The target is ribose 5-phosphate isomerase B from bacteria: MRDSNTSLPIAIGSDHAGFRYKTMVRSILEEMGLPYQDFGACSEQSVDYPVFAAAVAEAVATGKCRCGILVCGTGIGMSIAANKVPGVRAALCGDTYSARVSRQHNDANVLALPQRVIGEEVAREVVEVWLTTPFSGEERHVRRLDEIREIERRFSKQPPSTDTSNSKGEAPEDTG

The starting design is a 72-residue minibinder: GRRRRRQRRELREIDEQSDEHERKLRKYYARKRRKAAAAGDKARIKELDKQYAPLLAWLRALRRYLRRAVLQ

Computed backbone of the complex, before any changes:
Amino acid sequence: MRDSNTSLPIAIGSDHAGFRYKTMVRSILEEMGLPYQDFGACSEQSVDYPVFAAAVAEAVATGKCRCGILVCGTGIGMSIAANKVPGVRAALCGDTYSARVSRQHNDANVLALPQRVIGEEVAREVVEVWLTTPFSGEERHVRRLDEIREIERRFSKQPPSTDTSNSKGEAPEDTG
Amino acid sequence: GRRRRRQRRELREIDEQSDEHERKLRKYYARKRRKAAAAGDKARIKELDKQYAPLLAWLRALRRYLRRAVLQ
Repeated sequence: MRDSNTSLPIAIGSDHAGFRYKTMVRSILEEMGLPYQDFGACSEQSVDYPVFAAAVAEAVATGKCRCGILVCGTGIGMSIAANKVPGVRAALCGDTYSARVSRQHNDANVLALPQRVIGEEVAREVVEVWLTTPFSGEERHVRRLDEIREIERRFSKQPPSTDTSNSKGEAPEDTG
Repeated sequence: GRRRRRQRRELREIDEQSDEHERKLRKYYARKRRKAAAAGDKARIKELDKQYAPLLAWLRALRRYLRRAVLQ
């Protein structure tokens, strides 16, 4: 995690399918005395998970939160959506080995937890290991992270111009 | 004056919250450490100490950051 991670709380979020384990993560952080900010969802009512992934990822990418923890059923969609935010490296971890490696090698700054895949005790261990494992700083891993950032820069171009609109039903995207 | 009193109050609130965070963290790891010690699990004790240190450092850095923001 970055030195500017002195800046603050752990961001947490979930969709409806991850709501129960998000509540467990909150309890873990409260027991540990670690500051956090909960970005939702606020209930088990069905919601669109990318909204919550983006909120957590943006807080991490802008340095408003130290790191993020996202919970959903499998964790797959949350990790995909969070990884669309530049500067975010979201890692889906279902075990402590993956949690440790995602930190040591990949400097992951968002953890995705799969509520339907792992038990609560394993999830607690994953969170504890992930939060406490530093990035190794080894040159080969730094180099590979630079290569990932280069991929991000090369392919973070705007979508094609709106003057070729294939979109339906909404107001023109101000293609004037 | 009034600005100084507001800053002193804010610093006290930050310090009190930070002390509470550190107390909870110490208690959490002390409990786990006692359980590992009772089991004779030296490897677990070492792991717990490795987990505790960076979190304590983070809470202390957060205190410094928040205090600095008040003093600007």

Two binder helices lie across the site. The first meets target Glu31, Met32 and Gly33, along with the charged Arg124 and Glu128. The second runs from target Thr132, over Leu34, Pro35 and Arg66, to Ser7 and Leu8 in the N-terminal loop. All structures and binding outcomes here are computed, not measured.

The first step swaps binder leucine 55 to tryptophan. The leucine rests against target Leu34 and Thr132. Upon this swap, the complex is predicted to form less readily. The indole reaches target Ile10, Arg66 and Leu131, hydrogen bonding to the Leu131 backbone, but leaves Thr132, while binder Leu25 loses its packing on target Met32. The bulk may shift how the helices sit. Leucine stays.

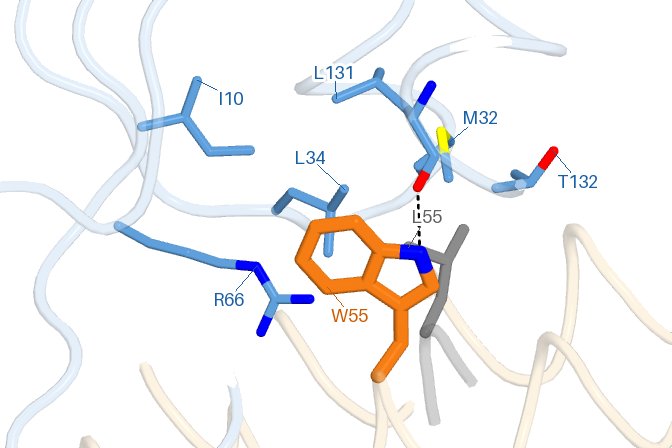
Leucine 55 to tryptophan near target Leu34, Arg66 and Leu131, with the old side chain gray, the new one orange and target residues blue. The close-ups each come from a single predicted structure, whose polar contacts are dashed; a bond that most other predictions lack is treated as absent in the text.

Next come lysine 24 to arginine and leucine 25 to lysine, together. Binder Lys24 lies on target Gly33, and Leu25 covers Met32 and shares a backbone hydrogen bond with it. Predicted binding is greatly diminished, and the variant finds no reliable pose. A charge against the greasy methionine is a plausible cause, though the swaps cannot be separated. Neither is kept.

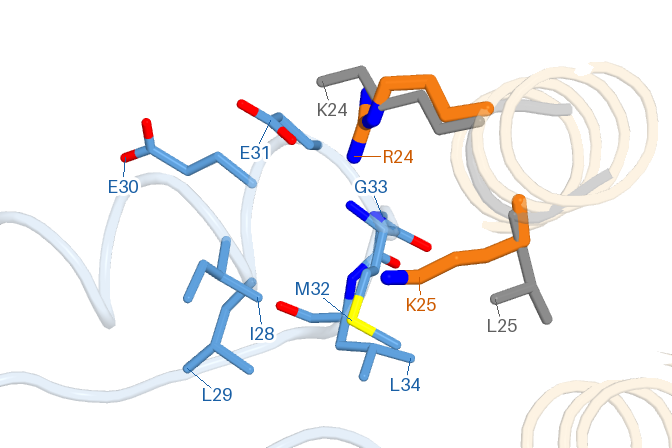
Lysine 24 to arginine and leucine 25 to lysine, overlaid on the earlier pose beside target Met32 and Gly33.

Now take tryptophan 58 to threonine. The indole spreads over target Ile10, Leu34, Pro35 and Arg66. This variant is likely to bind far less avidly than the best design so far, still the starting one. Its placement becomes uncertain, presumably because a short, branched side chain cannot cover that largely hydrophobic patch.

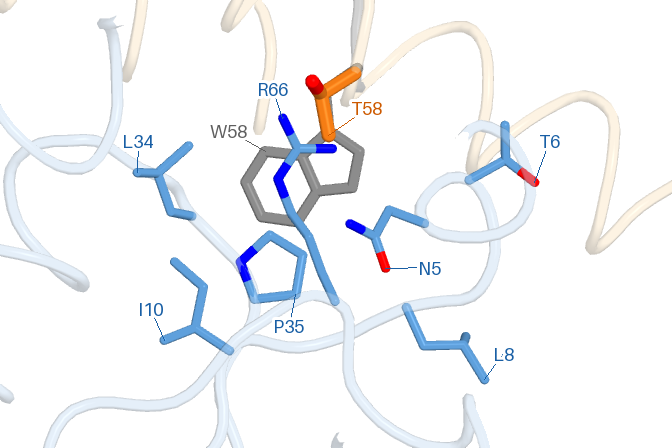
Tryptophan 58 to threonine, overlaid on the earlier pose near target Ile10, Leu34, Pro35 and Arg66.

Binder lysine 50 only grazes target Thr132, and the next step swaps it to arginine. With this in place, the binder is expected to outbind the best design so far. The arginine hydrogen bonds to both the side chain and backbone of Thr132. Its guanidinium is a versatile donor, which seems to outweigh the like charge of target Arg100 nearby. Arg50 is carried forward.

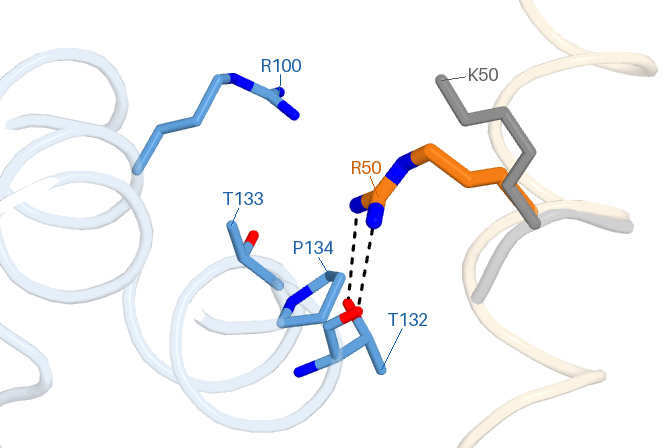
Lysine 50 to arginine beside target Arg100 and Thr132.

Then arginine 50 goes to isoleucine, replacing the partner of target Thr132 with a hydrocarbon. The prediction is a regression from the best design so far. Isoleucine merely brushes target Pro134. Binder Arg31 gains a salt bridge to target Glu31, but Leu25 and Tyr29 come off Met32, and Tyr28 loses its bond to Arg124. Hydrogen bonding at position 50 apparently matters more than relieving charge repulsion, and arginine remains.

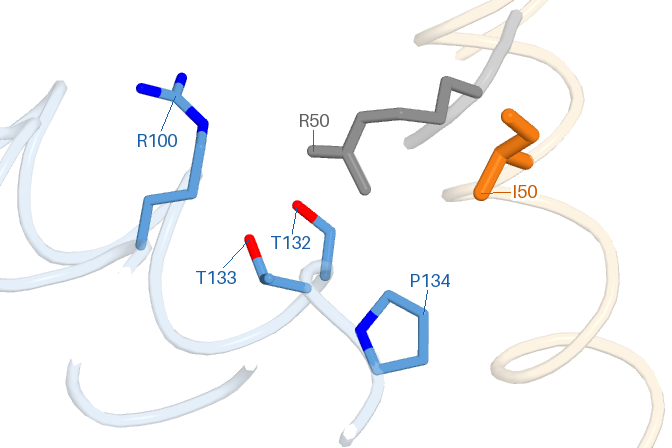
Arginine 50 to isoleucine near target Arg100, Thr132 and Pro134.

The following step pairs histidine 21 to asparagine with tryptophan 58 to tyrosine. Binder His21 touches target Pro35 and hydrogen bonds to the Gly33 backbone, while Trp58 covers the patch around Leu34. The modelled complex forms more readily. Asn21 keeps only packing on Gly33, and binder Leu25 loses its backbone bond to Met32. Tyr58 gives up Ile10 but retains Leu34, Pro35 and Arg66, reaches Thr6 and Leu8, and hydrogen bonds to the Leu8 backbone. A ring with a polar tip may suit this edge of the patch, but the credit belongs to the pair, and both are kept.

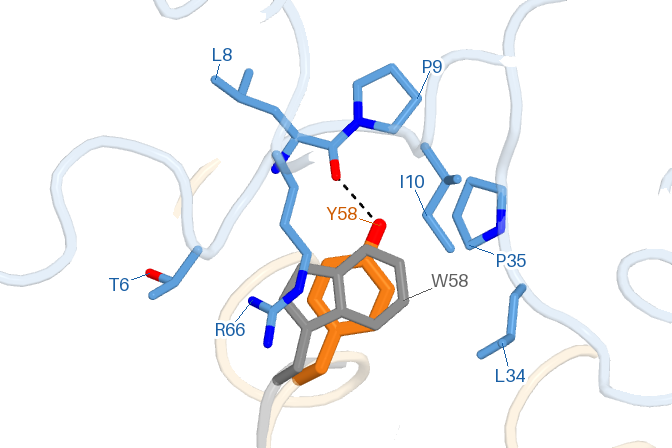
Tryptophan 58 to tyrosine among target Thr6, Leu8, Leu34, Pro35 and Arg66.

Here leucine 25 to tyrosine and tyrosine 28 to isoleucine are examined. Both original residues lean on target Met32, and Tyr28 also touches Glu31 and hydrogen bonds to Arg124 and Glu128. Computed binding falls sharply, with no dependable pose. Isoleucine cannot supply those bonds, and a ring at 25 might crowd the methionine; either could be responsible. The pair is dropped.

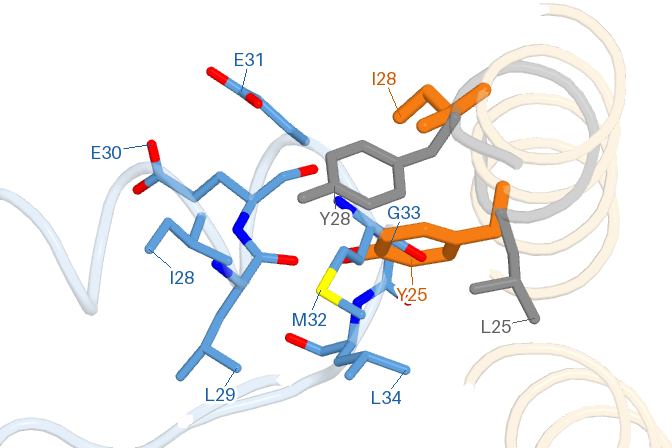
Leucine 25 to tyrosine and tyrosine 28 to isoleucine, overlaid on the earlier pose by target Glu31 and Met32.

Another step combines tyrosine 28 to lysine with leucine 62 to methionine. Binder Tyr28 links target Met32 with Arg124 and Glu128, and Leu62 sits on Ser7 and Pro35. The variant is likely to bind much less avidly than the best design so far, and cannot be placed with confidence. I suspect the missing phenol, since leucine to methionine is conservative, but this step cannot establish that. Both are set aside.

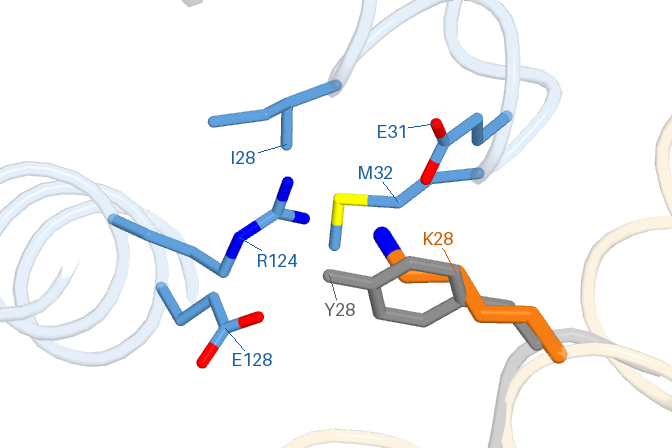
Tyrosine 28 to lysine, overlaid on the earlier pose near target Met32, Arg124 and Glu128.

With proline 54 to tyrosine, a residue lying against target Thr132 becomes much larger. The modelled binder appears to match the best design so far. The tyrosine hydrogen bonds to target Arg66 and contacts Leu131, Thr132 and Pro134. Why the added contacts bring no gain is unclear, and proline stays.

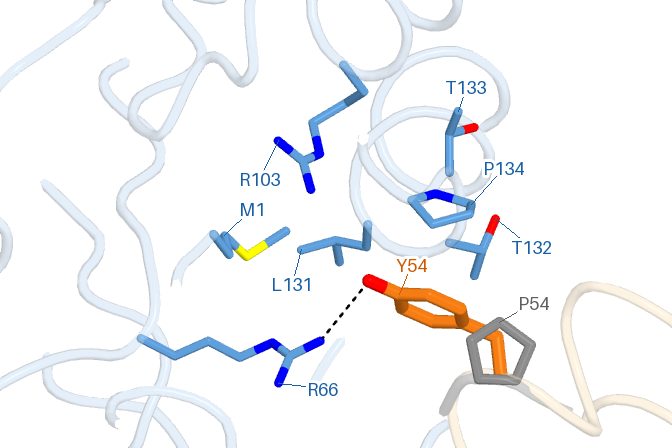
Proline 54 to tyrosine near target Arg66, Leu131, Thr132 and Pro134.

Further along the second helix, tyrosine 65 to leucine replaces a ring resting on target Ser7 and Leu8. The prediction is essentially no change. Leucine makes no lasting contact, and binder Ala61 loses its backbone hydrogen bond to Ser7, so this fringe of the interface probably contributes little. The swap is not taken up.

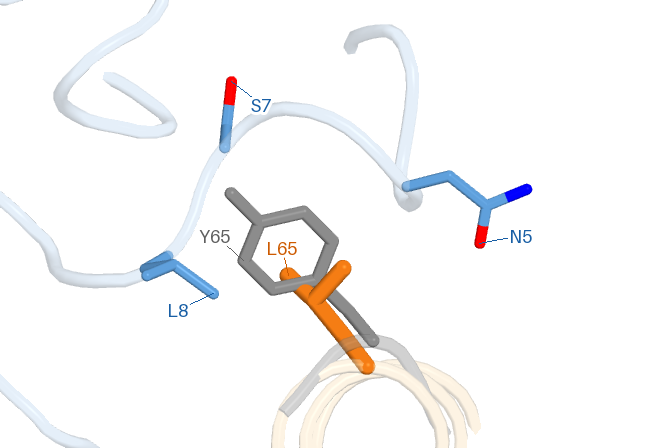
Tyrosine 65 to leucine beside target Ser7 and Leu8.

Binder glutamine 51 nestles against target Glu128 and Thr132. Upon swapping it to lysine, the complex is predicted to form far less readily. The lysine keeps Thr132 and makes a salt bridge with Glu128, and binder Arg31 makes one with Glu31. However, binder Tyr28 loses its bond to target Arg124, Glu47 its salt bridge to Arg100, and Arg50 its bond to the Thr132 backbone. The new ion pair seems to come at the expense of the surrounding polar network, so glutamine stays.

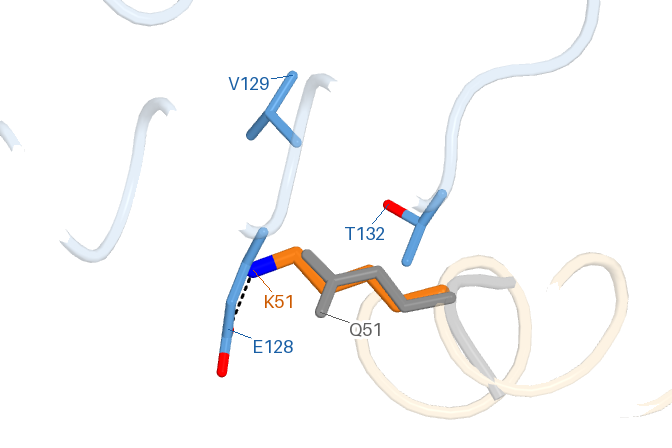
Glutamine 51 to lysine beside target Glu128 and Thr132.

Next, tyrosine 58 to asparagine removes the ring spanning target Leu8, Leu34, Pro35 and Arg66. Expected binding is severely diminished. Asparagine touches only Thr6, while binder Ala61 loses its bond to Ser7 and Tyr65 comes off Leu8. As with threonine, a small polar residue probably leaves the patch uncovered. Tyrosine is retained.

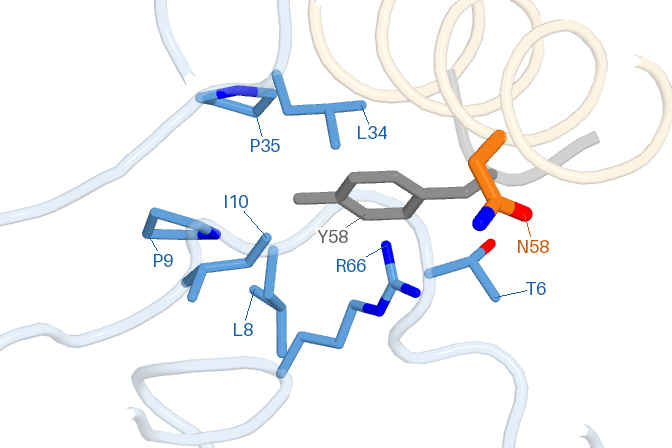
Tyrosine 58 to asparagine near target Thr6, Leu8, Leu34 and Pro35.

Alanine 61 to glycine trims a residue whose backbone hydrogen bonds to target Ser7. This variant is likely to bind about as well as the best design so far. Glycine hardly meets Ser7, and binder Arg50 moves away from target Arg100. Neither the methyl nor that bond looks essential, but with no gain the alanine stays.

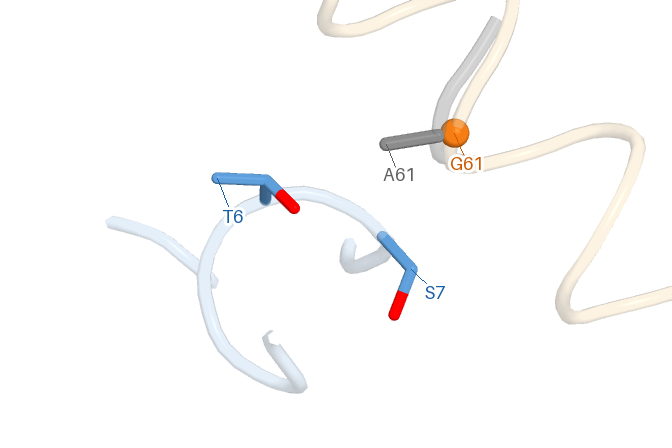
Alanine 61 to glycine beside target Thr6 and Ser7.

Position 58 is then taken from tyrosine to glutamate, again replacing the ring over target Leu34, Pro35 and Arg66. With glutamate in place, the binder is expected to underperform the best design so far. It forms a salt bridge with Arg66 and a backbone hydrogen bond with Ser7, but the ring's packing is gone, and binder Ala61 and Tyr65 lose hold of Ser7. The salt bridge may explain why the loss is milder than with asparagine or threonine. Tyrosine stays.

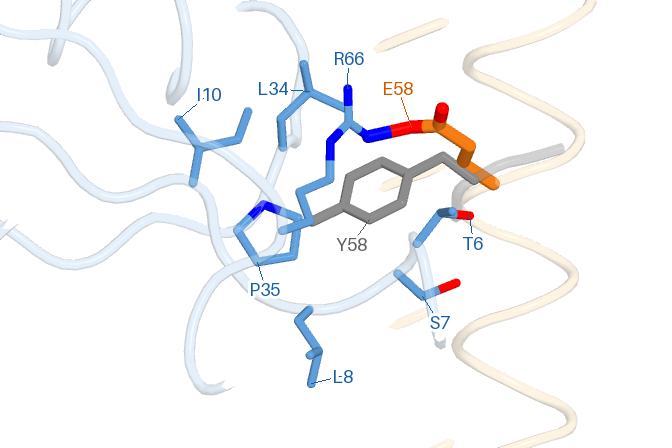
Tyrosine 58 to glutamate near target Ser7, Leu34, Pro35 and Arg66.

Leucine 62 to tyrosine alters the residue sitting on target Ser7 and Pro35. The prediction is an improvement on the best design so far. The tyrosine contacts only Pro35, but binder Tyr58 now reaches target Ile10, and Ala61 trades its hydrogen bond to Ser7 for packing. Aromatic rings lie well against proline, and this one may also help seat its neighbor. Tyr62 is carried forward.

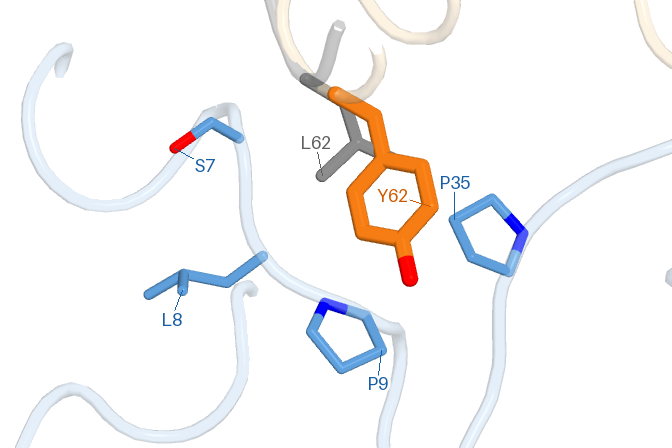
Leucine 62 to tyrosine beside target Ser7 and Pro35.

Back on the first helix, lysine 24 to histidine comes with tyrosine 28 to tryptophan. Binder Lys24 lies on target Gly33, while Tyr28 touches Glu31 and Met32 and bonds to Arg124 and Glu128. The modelled complex forms far less readily, and no convincing pose emerges. Tryptophan is aromatic but lacks the hydroxyl, which may matter, although histidine could share the blame. Both are discarded.

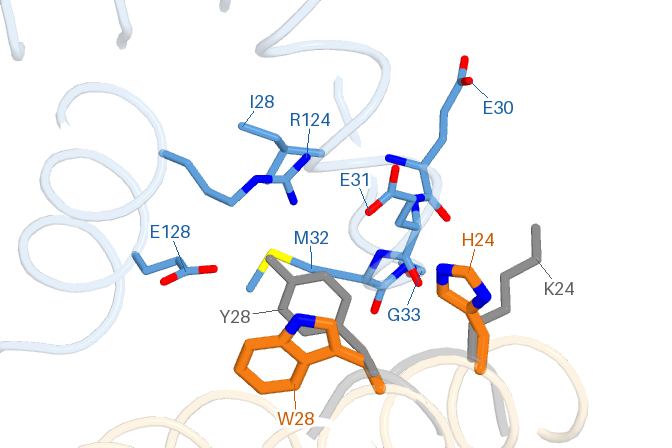
Lysine 24 to histidine and tyrosine 28 to tryptophan, overlaid on the earlier pose near target Gly33, Arg124 and Glu128.

The best design overall carries Asn21, Arg50, Tyr58 and Tyr62, has a confidently modelled interface, and is predicted to bind far better than the start: GRRRRRQRRELREIDEQSDENERKLRKYYARKRRKAAAAGDKARIKELDRQYAPLLAYLRAYRRYLRRAVLQ

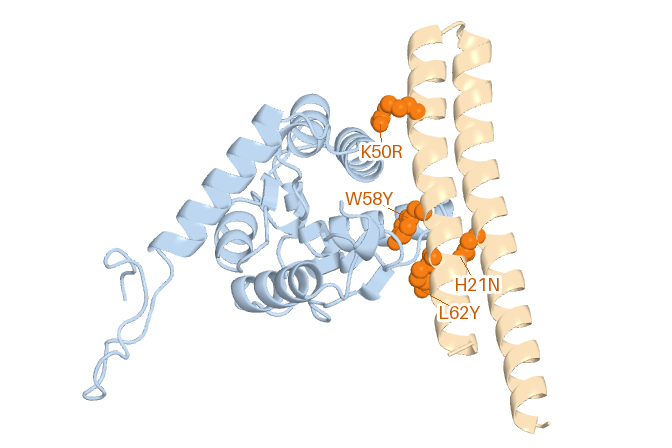
The final complex, target pale blue and binder pale orange, with side chains that differ from the start as orange spheres.

For this target, the predictions favor an aromatic ring at binder position 58 over target Ile10, Leu34 and Pro35, with tyrosine at 62 against Pro35 and leucine, rather than tryptophan, at 55. Around target Thr132 they favor arginine at 50 for its hydrogen bonds and neutral glutamine at 51. On the first helix they favor keeping Lys24 on target Gly33, Leu25 on Met32 and Tyr28 bonded to Arg124 and Glu128, though these were only ever changed in paired swaps. Positions 54, 61 and 65 look more tolerant. The things to avoid are small polar or acidic residues at 58, isoleucine at 50, and a new salt bridge or bulky contact that displaces the interactions around it.